# Shaping a nanobody against a DUF86 domain-containing protein

The starting design is a 124-residue nanobody that rests all three of its CDR loops on a mostly helical surface of the target, a DUF86 domain-containing protein. All structures and binding effects here are computed, and none is measured.

Target: MIYKKNQIALEDILKFCSKIEIYLKDMSKVDFENNEMVVDAVLRNLELIGEASKRLSNEFINKYLNIPWKKIIGLRNIVIHEYSDVDLDIIWDIVTKNIPETKENIQEIYHEIRNEKK

Starting nanobody: QVQLVESGGGLVQPGGSLRLSCAASGFRVFYYNMAWFRQAPGKEREGVSWLWGLEDTATYVDSVKDRFTISRHNANNTVYLQMNMLKPEDTAIYYCAASTSWNGRTGAGGFDYWGQGTQVTVSS

Predicted complex (target, then binder):
Amino acid sequence: MIYKKNQIALEDILKFCSKIEIYLKDMSKVDFENNEMVVDAVLRNLELIGEASKRLSNEFINKYLNIPWKKIIGLRNIVIHEYSDVDLDIIWDIVTKNIPETKENIQEIYHEIRNEKK
Amino acid sequence: QVQLVESGGGLVQPGGSLRLSCAASGFRVFYYNMAWFRQAPGKEREGVSWLWGLEDTATYVDSVKDRFTISRHNANNTVYLQMNMLKPEDTAIYYCAASTSWNGRTGAGGFDYWGQGTQVTVSS
């Protein structure tokens, strides 16, 4: 039961990471900063990643401590606490560096869980 | 362009208090892991306290737990270290440091930006 909830949360996180990757395809930092619609879509998906990560059980999180879960969950705080004062330089770094690494690591965990019947 | 400037160090008697300030420019402290490190004469630089960015949680080395408090003030982009019940072994140069790293590393190698340091001397 808990592991199915964890699996669904991981699927959602991977989906939202992929959406960000698609939105930013072939885009420069300057293009990103000047495209309010893409900025809003990216921020929305960062929030969704944080919310999906909150659904992971404490047991699951403690099993995979090499993943920076607290940072990932904290992504929703960008929207909650920085409404009109978002630092786009930092957002760009998060989405071009941290999100791809996070996606890759979560894909490995997801594959392991699906291949292990227990 | 990125700068960290510490202030508030000085000479204090054992049992006294000091508040260190770290004024940051060129980035917002909200997004960064902020930390205080210290280096006593002849010793390696060691971490003292950390304020983890985005999650806004604080951690401390055991020797300063319950005596030191790290905090930040986002409006003036400043991080503070309140040091109470100071002991002679707290004597050191204190450094403010910053990182965007997501790996949670607590050592000096995990931090990219450093201030010049401020001297804290605790002596009777």
């Amino acid at each position: 039961m808990i592991y199915k909830k964890n699996q669904i949360a991981l699927e959602d996180i991977l989906k939202f990471c992929s959406k960000i990757e698609i939105y930013l395809k072939d885009m420069s930092k300057v293009d990103f900063e000047n495209n309010e619609m893409v900025v809003d879509a990216v921020l929305r998906n960062l929030e969704l990643i944080g919310e999906a990560s909150k659904r992971l059980s404490n047991e699951f999180i403690n099993k995979y401590l090499n993943i920076p879960w607290k940072k990932i969950i904290g992504l929703r705080n960008i929207v909650i606490h920085e409404y009109s004062d978002v630092d786009l330089d930092i957002i760009w770094d998060i989405v071009t560096k941290n999100i791809p690494e996070t996606k890759e690591n979560i894909q490995e965990i997801y594959h392991e869980i699906r291949n292990e019947k227990k | 362009q990125v700068q960290l400037v510490e202030s508030g160090g000085g000479l204090v008697q054992p049992g006294g208090s000091l508040r260190l300030s770290c004024a940051a420019s060129g980035f917002r402290v909200f997004y960064y892991n902020m930390a205080w490190f210290r280096q006593a004469p002849g010793k390696e630089r060691e971490g003292v306290s950390w304020l983890w960015g985005l999650e806004d949680t604080a951690t401390y080395v055991d020797s300063v737990k319950d005596r030191f408090t790290i905090s930040r003030h986002n409006a003036n982009n400043t991080v503070y270290l309140q040091m109470n019940m100071l002991k002679p072994e707290d004597t050191a140069i204190y450094y403010c440091a910053a990182s965007t790293s997501w790996n949670g590393r607590t050592g000096a190698g995990g931090f990219d930006y450093w201030g010049q340091g401020t001297q804290v001397t605790v002596s009777s």

Numbering runs sequentially along each chain rather than following an antibody scheme. In CDR1, Phe30 lies against target Asn77, His81 and Glu82. Tyr31 and Tyr32 meet target Ile90, and Tyr31 also hydrogen-bonds to the target's Asp87 backbone. In CDR2, Leu54 covers target Gly74 and Ile78, while Glu55 touches target Lys70. Asn33 and the Gly53 backbone hydrogen-bond to target Lys71. From CDR3, Trp102 settles among target Pro68, Lys71, Leu75, Ile94 and Asn98.

Each round changes the parent, meaning the best design so far.

## Round 1: Tyr31Met

The complex bearing Tyr31Met is predicted to be looser than the parent's, so Tyr31 stays. Methionine lacks the ring and hydroxyl with which tyrosine engages target Glu82, Asp87 and Ile90. The variant has no reliable pose, leaving its own contacts unknown.

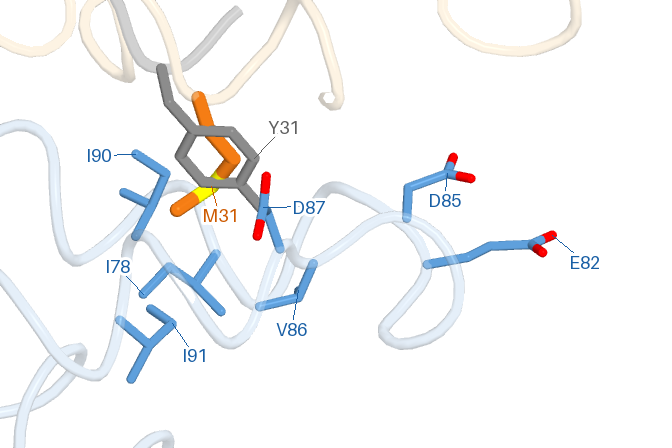
Tyr31Met near target Glu82, Asp87 and Ile90, with the old side chain gray, the new one orange and target residues blue. These views use one predicted model apiece and draw its polar contacts as dashes; only those that persist from model to model count as bonds in the text.

## Round 2: Ser101Pro

With Ser101Pro, predicted binding gets better, and this design becomes the parent. The CDR3 serine only grazes target Lys71, whereas proline hydrogen-bonds to it through the backbone and rests on target Ile90. Proline may steady the loop in a useful shape. Glu55 also gains a salt bridge to target Lys71, and Trp102 a hydrogen bond to target Thr102, though Phe30 loses its original packing.

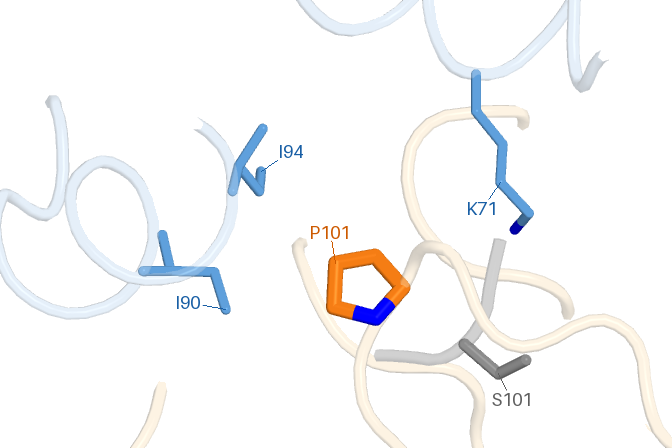
Ser101Pro with target Lys71, Ile90 and Ile94.

## Round 3: Gly104Ser

Gly104Ser appears to boost computed binding and is carried forward. Glycine has no lasting contact, and serine merely brushes target Pro68 and Lys71. The benefit may come from a less flexible CDR3, since the Asn103 backbone now hydrogen-bonds to target Lys71 while Gly53 lets go.

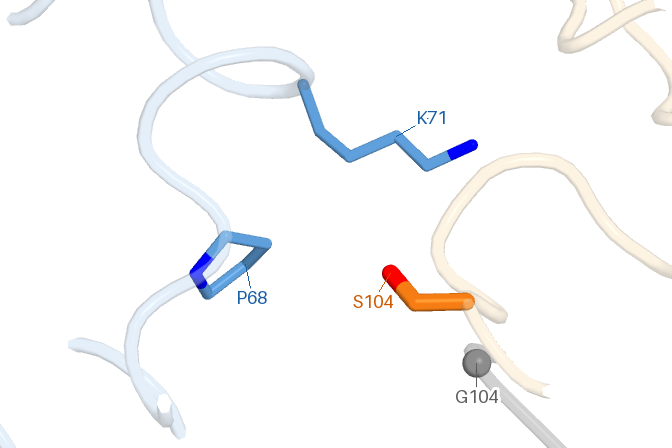
Gly104Ser beside target Pro68 and Lys71.

## Round 4: Arg28Phe

The prediction for Arg28Phe is a loss, and the parent stands. This CDR1 arginine skims target Asp85 and Asp87, while phenylalanine skims only Asp85. Removing positive charge near these acids may be costly. Tyr31 also loses its hydrogen bond, although Leu54 gains contacts.

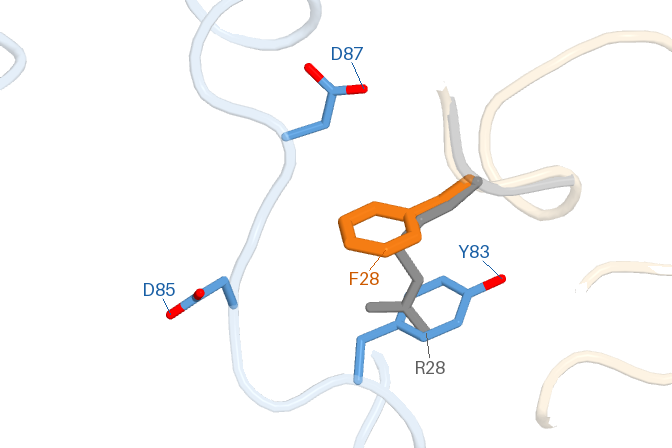
Arg28Phe near target Asp85 and Asp87, with the old binder laid onto the new pose.

## Round 5: Phe30Ser

Phe30Ser produces much looser predicted binding and is dropped. The parent's phenylalanine leans on target Ile78, but serine holds no steady contact. A small polar side chain probably leaves that hydrophobic spot uncovered.

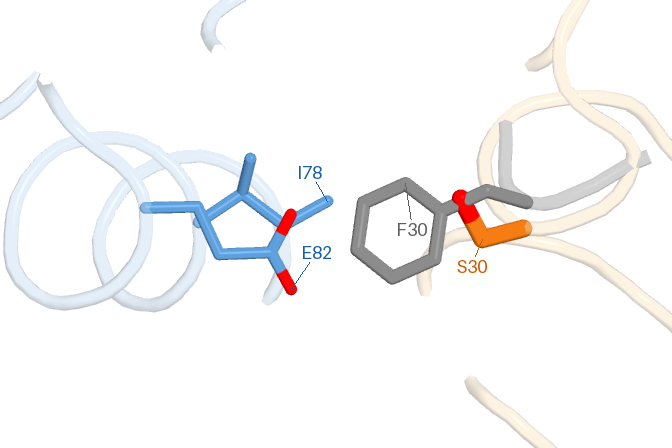
Phe30Ser with target Ile78 and Glu82.

## Round 6: Trp102Gln

The modelled complex with Trp102Gln is likely far looser, with no dependable pose, so tryptophan remains. Its broad ring sits among target Pro68, Lys71, Ile72, Ile94, Asn98 and Ile99, and it hydrogen-bonds to target Thr102. Glutamine can form hydrogen bonds but presumably cannot fill this largely nonpolar pocket.

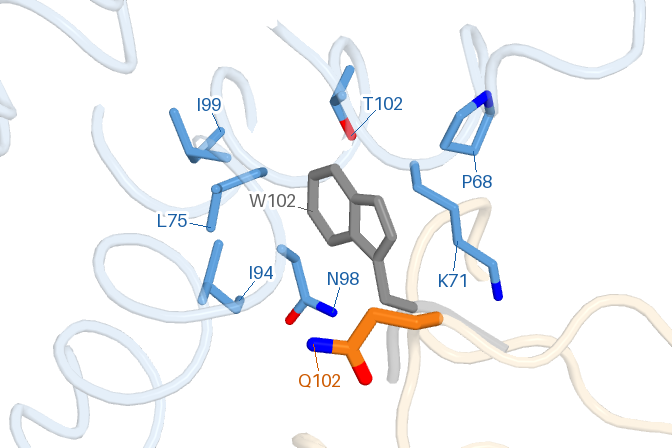
Trp102Gln among target Pro68, Lys71, Ile94 and Thr102, with the variant laid onto the parent's pose.

## Round 7: Arg28Ser/Leu54Arg/Pro101Tyr

For Arg28Ser/Leu54Arg/Pro101Tyr, predicted binding gets much worse, and all three are discarded. In the parent, Leu54 and Pro101 both engage target Lys71, so an arginine at 54 might bring like charges together. Without a trustworthy pose or separate tests, no single change can be blamed.

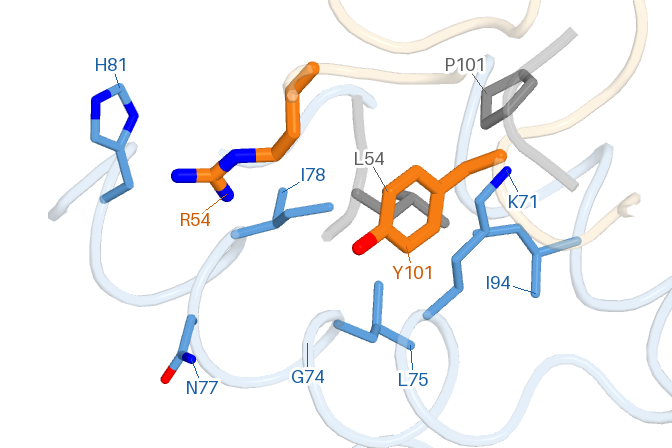
Pro101Tyr and Leu54Arg around target Lys71, Ile78 and Ile94.

## Round 8: Arg28Tyr/Glu55Asp/Pro101Phe

Arg28Tyr/Glu55Asp/Pro101Phe appears to compromise computed binding and is not kept. Tyr28 hydrogen-bonds to target Asp85, and Phe101 retains the backbone bond to target Lys71 while reaching target Ile94, which Trp102 no longer touches. The shorter Asp55 loses glutamate's salt bridge to target Lys71. These losses may outweigh the gains, but the effects cannot be separated.

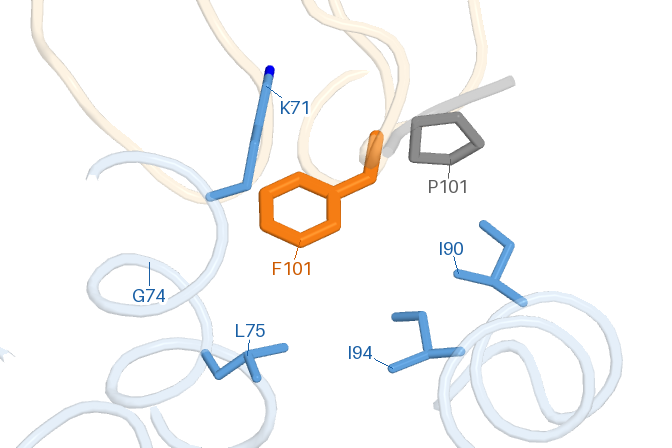
Pro101Phe with target Lys71, Ile90 and Ile94.

## Round 9: Tyr31Met

On the current parent, the prediction for Tyr31Met is a gain, and it is adopted. Methionine gives up target Ile78 and the hydrogen bond to target Asp87, but fits against target Val86, Asp87 and Ile90. Leu54 now reaches target Leu75, and Thr100 target Ile90. The parent differs from round 1 only by Pro101 and Ser104, so CDR3 evidently influences what suits position 31.

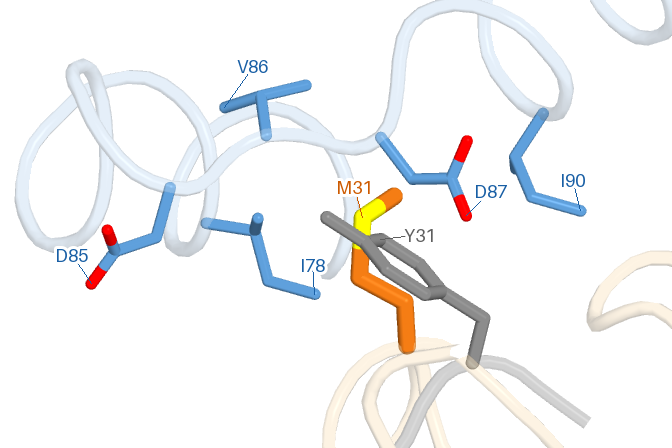
Tyr31Met with target Val86, Asp87 and Ile90.

## Round 10: Asn103Trp

Asn103Trp produces far looser predicted binding, so the parent is unchanged. Asparagine hydrogen-bonds to target Lys71 through its backbone. The bulky replacement may not fit the loop as currently arranged, but no credible pose emerges to show why.

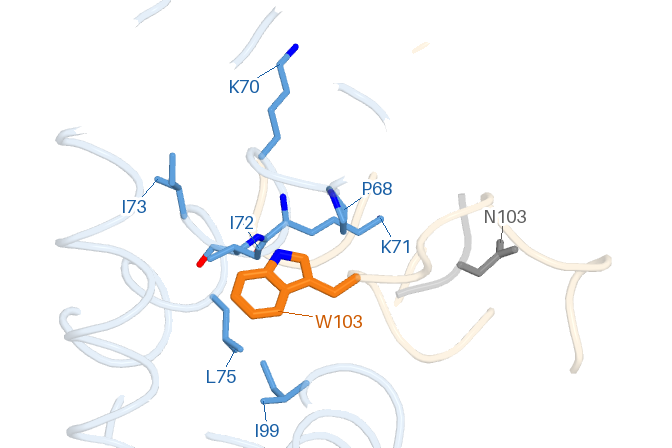
Asn103Trp near target Pro68 and Lys71, with the variant laid onto the parent's pose.

## Round 11: Gly109Ser

The modelled complex with Gly109Ser is likely about as tight as the parent's, and glycine is retained. Neither residue makes lasting contact with the target from this part of CDR3, which fits the neutral result.

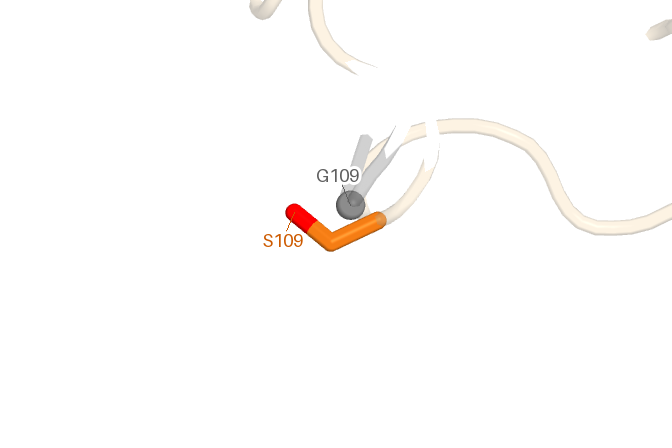
Gly109Ser, with no target residue close enough to draw.

## Round 12: Leu54Trp

With Leu54Trp, predicted binding gets much worse, and leucine stays. Leucine touches target Lys71 and Leu75. Tryptophan keeps these and adds target Gly74, Ile78, Ile90 and Ile94. The contacts do not explain the loss, a reminder that touching more need not mean fitting better.

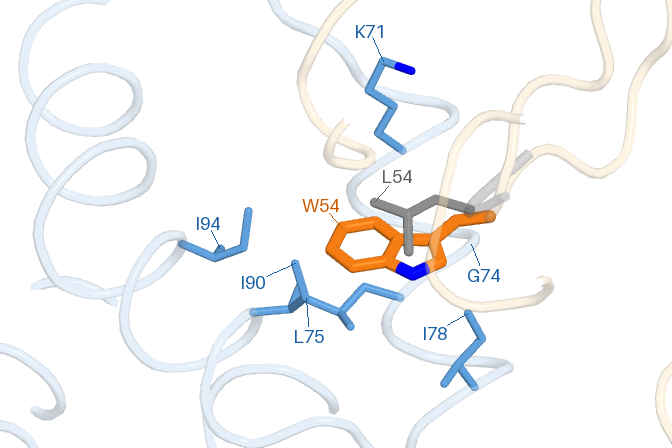
Leu54Trp among target Lys71, Leu75, Ile78 and Ile94.

## Round 13: Pro101Arg

Pro101Arg appears to compromise computed binding severely and is set aside. Proline's backbone bond to target Lys71 and its contact with target Ile90 give way to a glancing touch on Lys71. The binder shifts, and Leu54 loses its packing. A flexible cation probably suits neither the nearby lysine nor the hydrophobic surface.

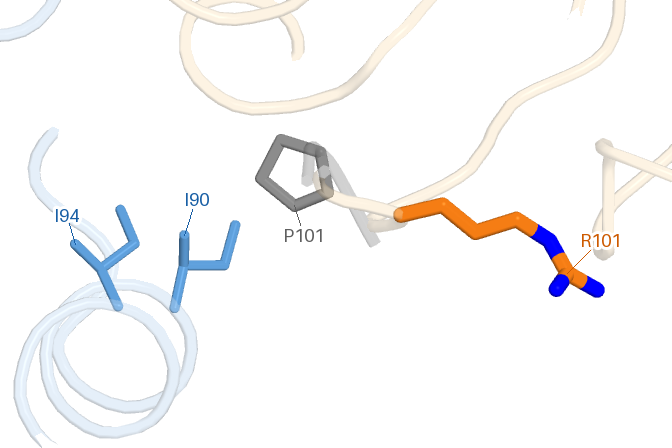
Pro101Arg near target Ile90 and Ile94.

## Round 14: Asn33Glu

The prediction for Asn33Glu is a large loss, so Asn33 remains. Asparagine only grazes target Lys71 in this parent, while glutamate forms a salt bridge with it. However, the binder moves, pulling Leu54 off target Lys71 and Leu75, and Glu55 off target Lys70. The new charge pair seems to come at the expense of the existing fit.

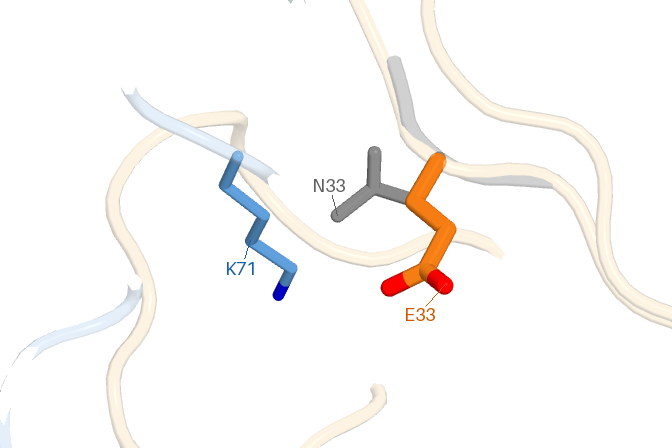
Asn33Glu beside target Lys71, with the old binder laid onto the new pose.

## Round 15: Met31Tyr/Thr100Ser/Asn103Trp

Met31Tyr/Thr100Ser/Asn103Trp produces tighter predicted binding and becomes the parent. Tyr31 regains target Ile78 and the bond to the target's Asp87 backbone, while Ser100 gives up threonine's contact with target Ile90. Trp103 trades a backbone bond to target Lys71 for packing against target Pro68 and Glu101. Asn33 and Gly53 again hydrogen-bond to target Lys71. Since Asn103Trp fares badly alone, one or both companions probably help accommodate it, though individual credit cannot be assigned.

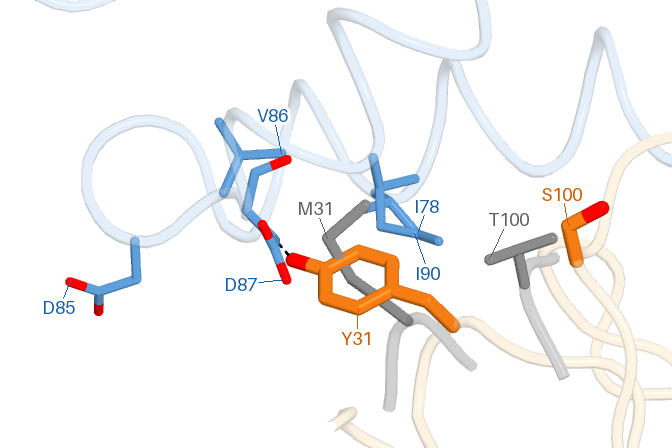
Met31Tyr and Thr100Ser near target Ile78, Asp87 and Ile90.

## Round 16: Tyr31Lys

The modelled complex with Tyr31Lys is likely looser, and tyrosine is kept. Lysine loses the bond to target Asp87 and only brushes target Asn77, Ile78 and Ile90. The binder shifts, and Phe30 leaves target Ile78. A charged tip probably suits this hydrophobic patch less well than tyrosine or methionine.

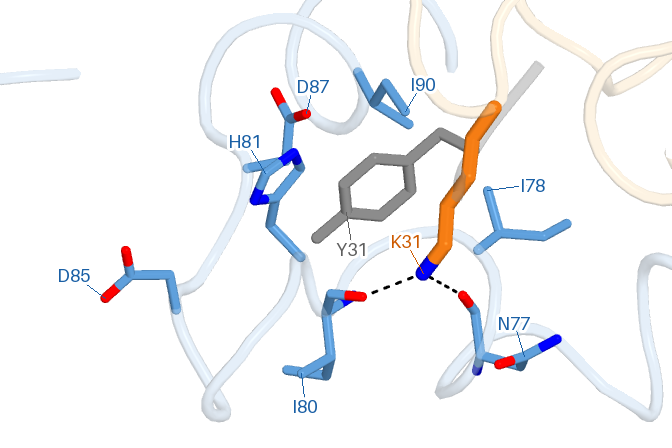
Tyr31Lys near target Ile78, Asp87 and Ile90.

## The final design

The best design comes from round 15 and carries Thr100Ser/Ser101Pro/Asn103Trp/Gly104Ser, all in CDR3. It is predicted to bind far better than the start, with a confidently modelled interface.

Final nanobody: QVQLVESGGGLVQPGGSLRLSCAASGFRVFYYNMAWFRQAPGKEREGVSWLWGLEDTATYVDSVKDRFTISRHNANNTVYLQMNMLKPEDTAIYYCAASSPWWSRTGAGGFDYWGQGTQVTVSS

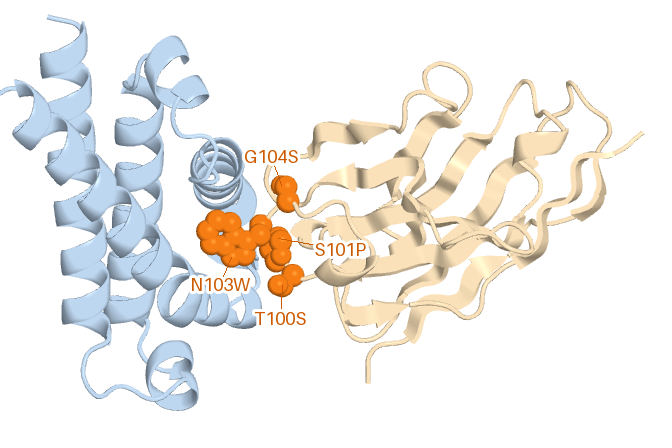
The final complex, with the target pale blue, the binder pale orange and side chains that differ from the start as orange spheres.

## What this target wants

The predictions favor hydrophobic cover on both sides of target Lys71 and polar partners for the lysine itself. Binder Trp102 supplies a large ring for the pocket around target Pro68, Ile94 and Ile99. Phe30 covers target Ile78, and position 31 needs a sizeable uncharged side chain against target Ile90, either tyrosine or, in some settings, methionine. Target Lys71 is served by Asn33, the Gly53 and Pro101 backbones, a moderately sized Leu54 and the long acid Glu55. Proline at 101 and serine at 104 may help shape CDR3, while Trp103 is favored only alongside Tyr31 and Ser100.

The predictions argue against smaller polar residues at binder positions 30 and 102, positive charge at 31 and 101, glutamate at 33, tryptophan at 54 and phenylalanine at 28. They also favor judging each change in its current context, because its effect can reverse as the rest of the binder changes.